User: The target is a type II toxin-antitoxin system toxin of the RelE/ParE family, from the Chryseobacterium group, and the binder is a nanobody. Where do they meet?

Target sequence: MFKIRWMPEAEQEYYSTLEYWIEHNKSTEYSLKIMQEVERFEEILISNPHLGKTTNTELSVLKITMLNQFYIYYKVTQRTINIIAFKSTHEDHHKHGLGI

Starting nanobody: QVQLVESGGGLVQAGGSLRLSCAASGFTELIRVMAWFRRAPGKEREFVAAIRLSDGITYYADSVKGRFTISRDHAKNTVSLQMNSLRPEDTAVYYCAARWGAYHEDLTPESFAYWGQGTRVTVSA

Co-folded model of the target and the binder:
Amino acid sequence: MFKIRWMPEAEQEYYSTLEYWIEHNKSTEYSLKIMQEVERFEEILISNPHLGKTTNTELSVLKITMLNQFYIYYKVTQRTINIIAFKSTHEDHHKHGLGI
Amino acid sequence: QVQLVESGGGLVQAGGSLRLSCAASGFTELIRVMAWFRRAPGKEREFVAAIRLSDGITYYADSVKGRFTISRDHAKNTVSLQMNSLRPEDTAVYYCAARWGAYHEDLTPESFAYWGQGTRVTVSA
């Protein structure tokens, strides 16, 4: 069975996003929705690791679009799904170092 | 934003038992893992036990496996650590910790965002 590993940078991007929306909305409601969607994709990826769209063939990076607002970038190694970035769809992608 | 309060520490003789509790308040609906760490005098914090709240899966340090049991209380915002067959080397300050993400390979202090103040456990020979 595949397992999920969040790289430190990706996890910090994810938590910063949750914190941002809590502060912006003065409510946990949207951040909980984000978290529930991430958890849904984590479960799907465990059973279907190559669900995402290939965004860099040489680096084997895959991407999932979530809530039309966020990208989850990941790589698959042996039995591990490595989450390498969590980005807003409006962020400047060429500064991420992902070859995207 | 999340506050954790431990209780149940105290003095106990070797071979005895204690039950620690940790109550979470604040933005608790985002918490996915709760854990116990401990720090003995002169040592670094070490992992003791964790529970993933979504499915109840538990993790234990080898040094406590078979003696300690982590469990989730009815309220789901409270976890307990039942400590049996206590030894003097279990003497430490025990800390409750919480994190949002459910999936993390390492259960180290750096992977937990929220911490309680700690409760002291002393096990006398």

Expert: The site spans the toxin's helices and a strand from Lys3 to Trp6. It mixes nonpolar side chains, such as Leu18 and Met35, with acidic ones, such as Glu11 and Glu39. The starting nanobody reaches it through the loops CDR1 and CDR3. Numbering is sequential along each chain, with no antibody scheme applied. All structures and outcomes here are computed predictions, untested by experiment.

User: What does the nanobody swap Arg32→Lys do?

Expert: It is expected to hurt. Arg32, in CDR1, lies against target Met35 and forms a salt bridge with Glu39, whereas the mutant has no reliable predicted placement. Lysine keeps the charge, so arginine's reach or broad, flat tip probably matters.

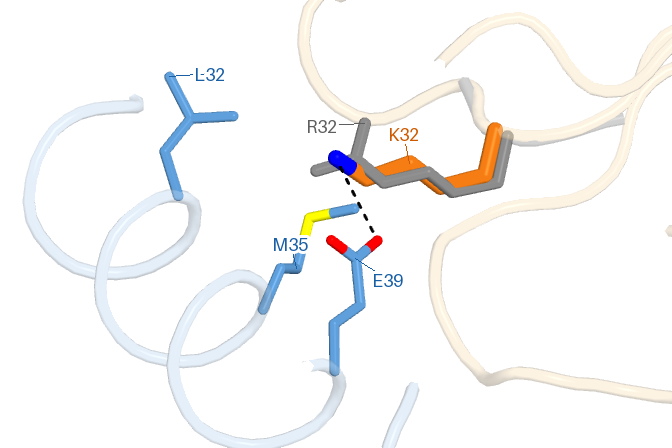
Arg32→Lys near target Leu32, Met35 and Glu39, with the old side chain gray, the new one orange and target residues blue. Throughout, dashed lines are the polar contacts of just the one model drawn; the text follows the consensus of the predictions, so the two can differ.

User: And Arg32→Asn/Glu105→Trp?

Expert: This pair is expected to hurt badly. It removes the charges that pair Arg32 with target Glu39, and CDR3's Glu105 with target Lys3 and Arg5. No trustworthy complex emerges, and the blame cannot be divided between the swaps.

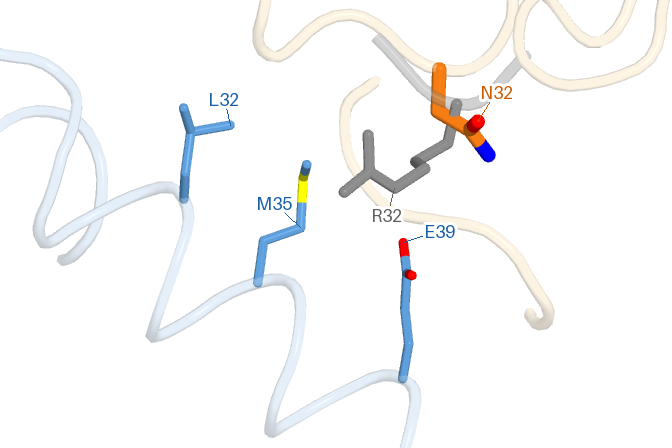
Arg32→Asn beside target Leu32, Met35 and Glu39.

User: What about Arg99→Tyr in CDR3?

Expert: That is expected to hurt a great deal. Arg99 makes a salt bridge to target Glu11 and a hydrogen bond to Tyr15. Tyrosine cannot supply the positive charge, which may be why the mutant's position on the toxin becomes uncertain.

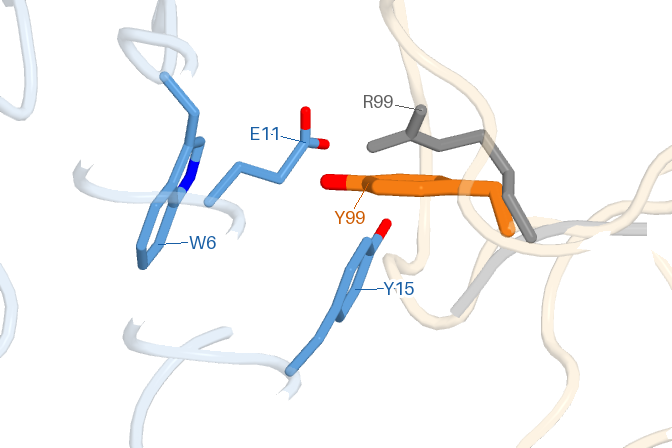
Arg99→Tyr with target Trp6, Glu11 and Tyr15.

User: How does Tyr103→Lys fare?

Expert: Expect it to hurt. This CDR3 tyrosine rests against target Ile4, Glu42 and Ile46. Lysine might seem to suit the glutamate, but it likely covers the isoleucines less well than a ring does. Its own contacts cannot be assigned with confidence.

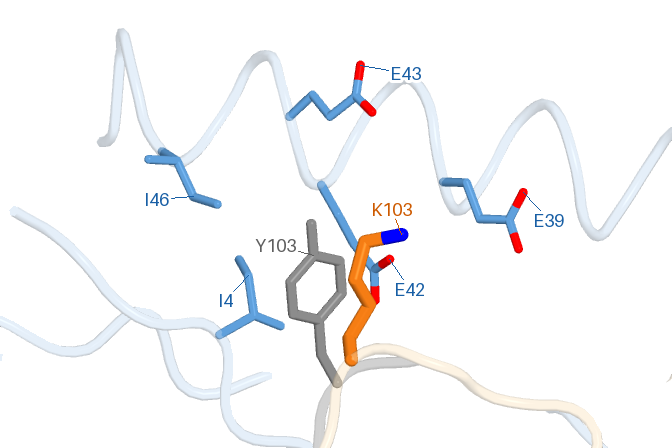
Tyr103→Lys among target Ile4, Glu39, Glu42, Glu43 and Ile46.

User: What happens with Glu29→His/Arg99→His?

Expert: Together they are expected to hurt severely. Glu29, in CDR1, hydrogen-bonds to target Thr28, while Arg99 pairs with target Glu11. Histidine, shorter and mostly neutral, is plausibly a poor substitute for arginine, but the mutant lacks a dependable pose and either swap could contribute.

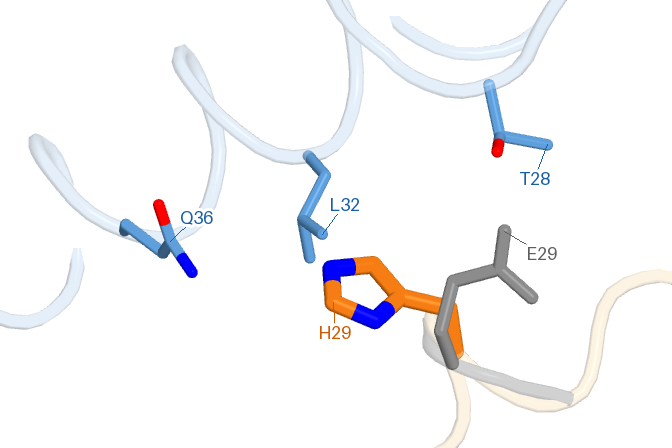
Glu29→His, with the mutant laid onto the earlier design's pose, near target Thr28, Leu32 and Gln36.

User: And His104→Lys, in CDR3?

Expert: It is expected to make little difference, so it is not kept. Histidine's hydrogen bond to target Glu11 becomes a salt bridge, and binder Leu30 picks up target Ile22. The cost of stripping water from the charges may cancel the benefit of pairing them.

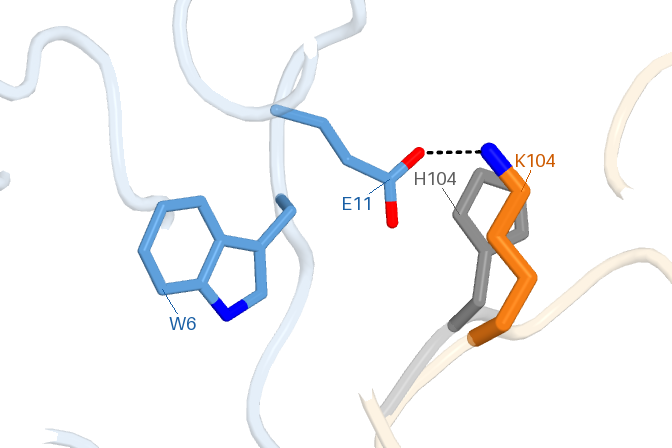
His104→Lys beside target Trp6 and Glu11.

User: What about Gly101→Asn/Glu105→Pro, both in CDR3?

Expert: This mutant is expected neither to help nor to hurt. Asn101 keeps the backbone hydrogen bond to target Tyr15, meets Trp6 and hydrogen-bonds to Glu11. Pro105 gives up the salt bridges to target Lys3 and Arg5 and only grazes the strand. Elsewhere, binder Glu29 gains target Leu32, while Arg99 loses its bond to target Tyr15. Gains and losses may balance, and the starting design remains the current lead.

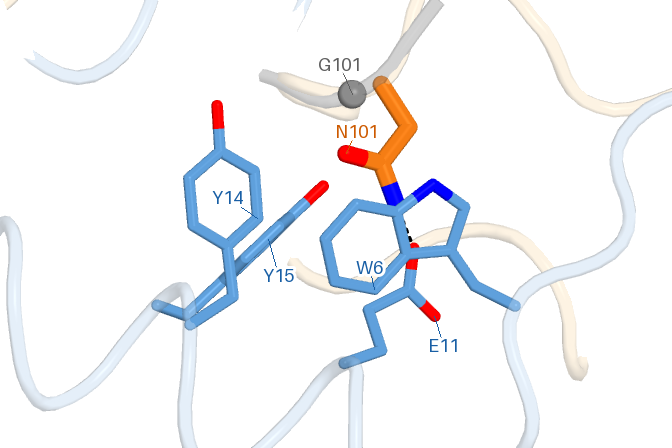
Gly101→Asn with target Trp6, Glu11, Tyr14 and Tyr15.

User: How about Arg99→Asn/Gly101→Asp?

Expert: Those swaps are expected to hurt greatly. They remove the positive partner of target Glu11 and put an acid where glycine's backbone bonds to target Tyr15. Repulsion from Glu11 is a reasonable guess, though there is no reliable structure to support it.

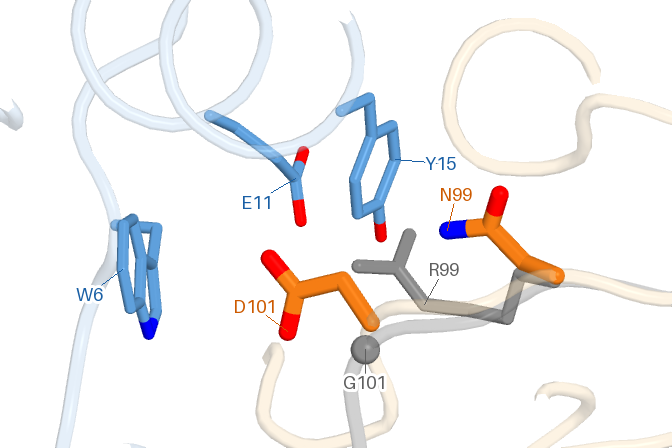
Arg99→Asn/Gly101→Asp, with the mutant laid onto the earlier design's pose, near target Trp6, Glu11 and Tyr15.

User: What does Gly101→Tyr/His104→Phe do?

Expert: The combination is expected to hurt. Phenylalanine cannot reproduce histidine's hydrogen bond to target Glu11, and tyrosine adds a large ring near target Tyr15. Lost bonding or crowding could be responsible, but the modelled placement is too uncertain to tell.

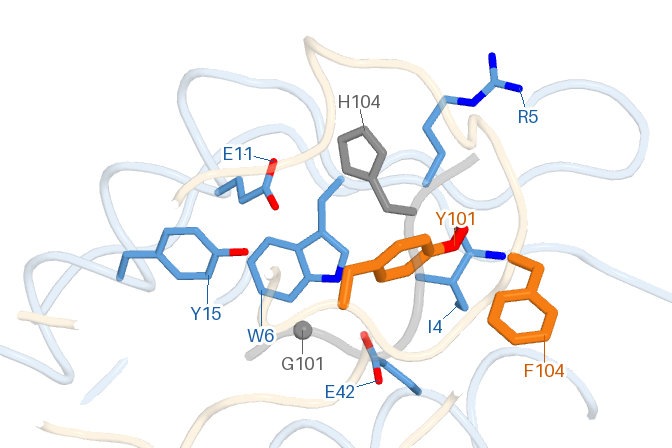
Gly101→Tyr/His104→Phe among target Ile4, Arg5, Trp6, Glu11, Tyr15 and Glu42.

User: And Leu30→Met/Ser54→Lys?

Expert: These are expected to help, and the mutant becomes the current lead. In CDR1, Leu30 touches target Thr28, Leu32 and Met35, while the more flexible methionine touches Leu18, Ile22, Thr28 and Met35. Binder Glu29 picks up target Leu32. In CDR2, Ser54 has no lasting contact, but lysine reaches target Glu43 to form a salt bridge. Either the repacking or the charge pair could explain the gain.

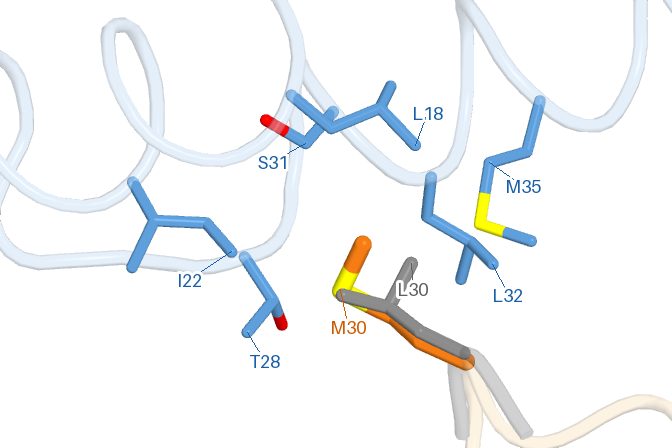
Leu30→Met among target Leu18, Ile22, Thr28, Ser31, Leu32 and Met35.

User: What does Arg32→Lys do on this background?

Expert: Here it is expected to hurt badly. Arg32 still contacts target Met35 and Glu39 in the current lead, and with lysine the nanobody again finds no convincing placement. Positive charge alone appears insufficient.

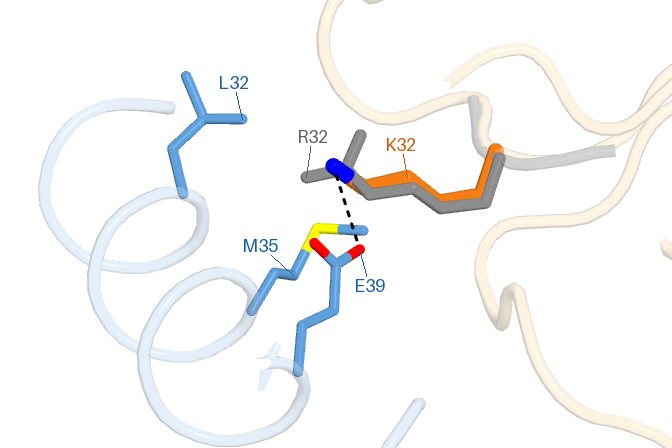
Arg32→Lys beside target Leu32, Met35 and Glu39.

User: How does Trp100→Phe, in CDR3, fare?

Expert: It is expected to help greatly, and it joins the current lead. Tryptophan lies against target Tyr15, Leu18 and Glu19. Phenylalanine contacts Tyr15, Leu18 and Met35, and its backbone hydrogen-bonds to Tyr15. Binder Tyr103 gains target Glu39 and Glu43, and His104 gains target Arg5. Meanwhile, Arg99 loses its links to target Glu11 and Tyr15, and Gly101 loses its backbone bond to that tyrosine. The smaller ring seems to let the loop settle differently, outweighing those losses.

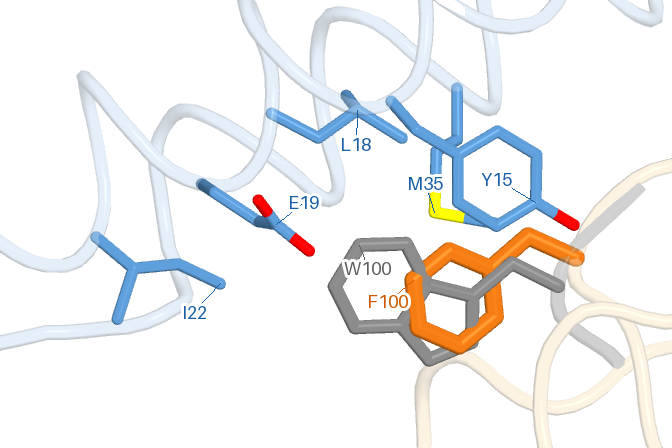
Trp100→Phe with target Tyr15, Leu18, Glu19, Ile22 and Met35.

User: What about Phe100→Val?

Expert: Valine is expected to hurt sharply. It still touches target Tyr15, Leu18 and Met35, and adds Tyr14, but the backbone bond to Tyr15 disappears. So does a backbone bond between binder Glu105 and target Ile4. A short side chain that branches next to the backbone may shift the loop.

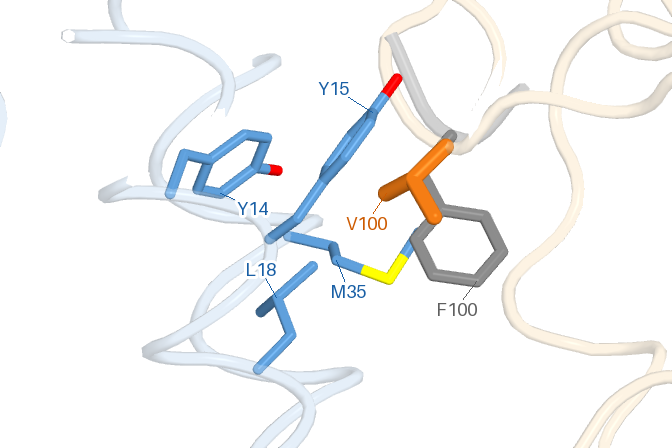
Phe100→Val with target Tyr14, Tyr15, Leu18 and Met35.

User: And Phe100→Leu?

Expert: No real change is expected, so Phe100 stays. Leucine loses target Leu18 and Met35 but keeps both the packing and the backbone bond with Tyr15. Set beside valine, this suggests that backbone placement matters more here than touching every nonpolar neighbor.

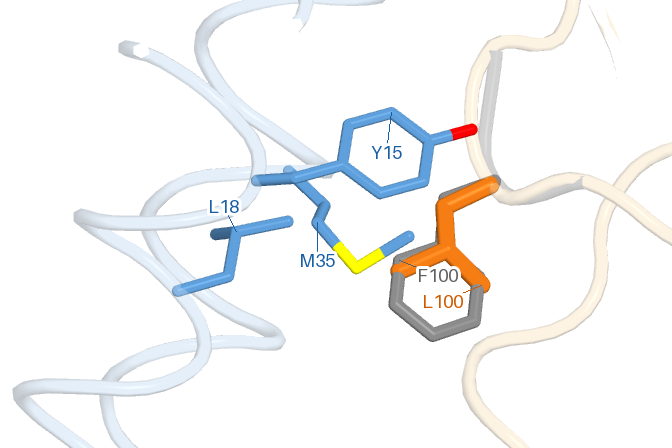
Phe100→Leu with target Tyr15, Leu18 and Met35.

User: What happens with Gly101→Leu?

Expert: This swap is expected to help and is carried into the current lead. Glycine by now only brushes target Tyr15, whereas leucine nestles against Trp6, Glu11 and Tyr14. Binder Tyr114 also gains contact with target Tyr15. Leucine probably fills space that glycine leaves empty beside the aromatic rings.

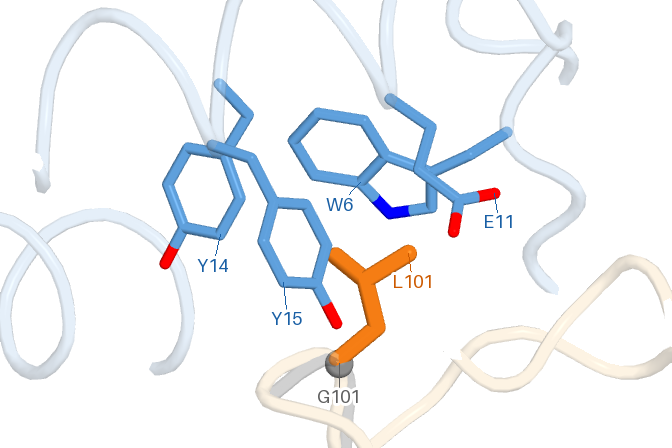
Gly101→Leu among target Trp6, Glu11, Tyr14 and Tyr15.

User: How about Lys54→Tyr/His104→Met?

Expert: Expect that pair to hurt heavily. Lys54's salt bridge to target Glu43 goes, as do His104's packing against target Arg5 and Trp6 and its hydrogen bond to the Trp6 backbone. Neither replacement holds a consistent contact. Binder Tyr103 gains target Trp6 but loses its packing against Glu39 and Glu42 and its hydrogen bond to Glu43. Both original residues may help anchor the nanobody, though their effects are not separated.

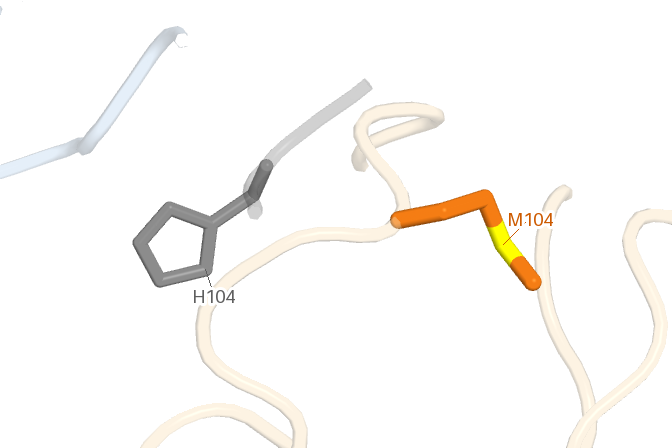
His104→Met, with the old binder laid onto the new pose and no target residue close enough to draw.

User: What does Leu101→Asn/Glu105→Pro do?

Expert: It is expected to hurt a lot. Asn101 trades leucine's packing against target Trp6, Glu11 and Tyr14 for a hydrogen bond to Tyr15. Pro105, which has no backbone NH, touches target Arg5 but loses Glu105's contact with target Lys3 and backbone bond to Ile4. Binder Glu29, Ala102 and Asp106 also lose packing against target Thr28, Glu39 and Arg5, respectively. The same asparagine and proline are neutral in the starting design, perhaps because that loop has less to lose.

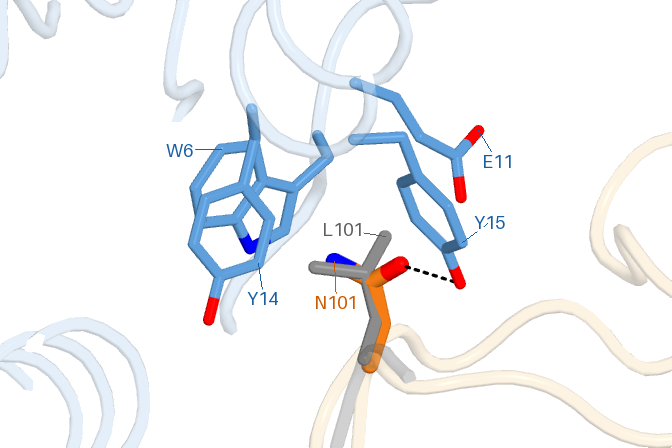
Leu101→Asn among target Trp6, Glu11, Tyr14 and Tyr15.

User: And Leu101→Arg/Tyr103→Leu?

Expert: This mutant is expected to hurt severely. Arg101 keeps target Trp6 and forms a salt bridge with Glu11, but loses Tyr14. Leu103 retains target Ile4 and Glu42 while giving up Glu39 and Glu43, hydrogen bond included. Binder Ala102 loses target Glu39, and His104 loses target Arg5 and its bond to the Trp6 backbone. The new charge pair apparently cannot repay the wider losses, though neither swap can be blamed alone.

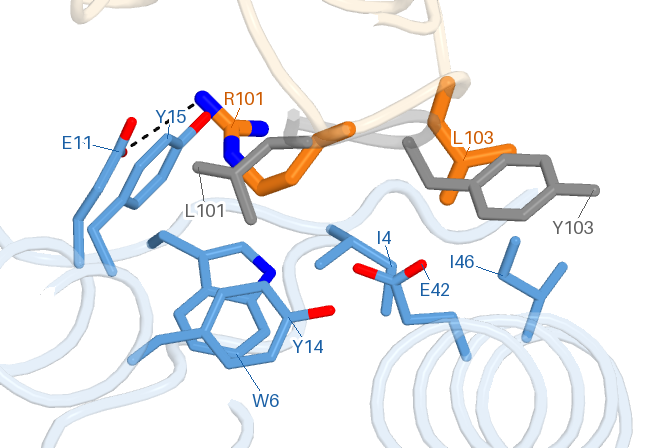
Leu101→Arg/Tyr103→Leu among target Ile4, Trp6, Glu11, Tyr14, Tyr15, Glu42 and Ile46.

User: Which design comes out best overall?

Expert: The one carrying Leu30→Met/Ser54→Lys/Trp100→Phe/Gly101→Leu. Together these swaps are expected to help greatly relative to the start, and the interface is predicted with confidence.

Final nanobody: QVQLVESGGGLVQAGGSLRLSCAASGFTEMIRVMAWFRRAPGKEREFVAAIRLKDGITYYADSVKGRFTISRDHAKNTVSLQMNSLRPEDTAVYYCAARFLAYHEDLTPESFAYWGQGTRVTVSA

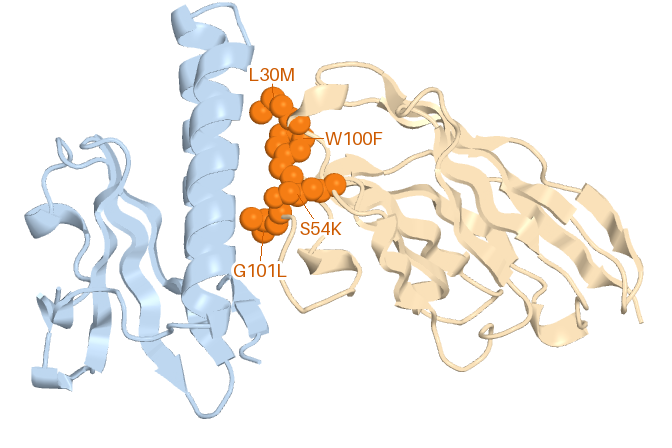
The whole final complex, with the target pale blue, the binder pale orange and side chains that differ from the start as orange spheres.

User: So what does this target want from a binder?

Expert: The predictions favor nonpolar packing on the helices, supported by well-placed charges. In CDR1, Phe27, Glu29 and Met30 gather around target Thr28, and position 32 calls for arginine opposite target Glu39. CDR2's Lys54 pairs with target Glu43, though its benefit is seen only together with Met30.

In CDR3, they favor phenylalanine or leucine at 100, with a backbone bond to target Tyr15, then leucine at 101 against target Trp6 and Tyr14, and tyrosine at 103 between target Ile4 and the nearby glutamates. Binder His104, Glu105 and Asp106 hold the target's strand through packing, hydrogen bonds to its backbone and a salt bridge.

They argue against lysine at 32 or 103, valine at 100, and combinations that loosen CDR3 from the strand. Arg99 is safest left alone, since every mutant replacing it is expected to hurt, although its starting contacts are absent from the final model. A new salt bridge is no guarantee of better predicted binding, especially when existing packing and backbone bonds are lost along with it.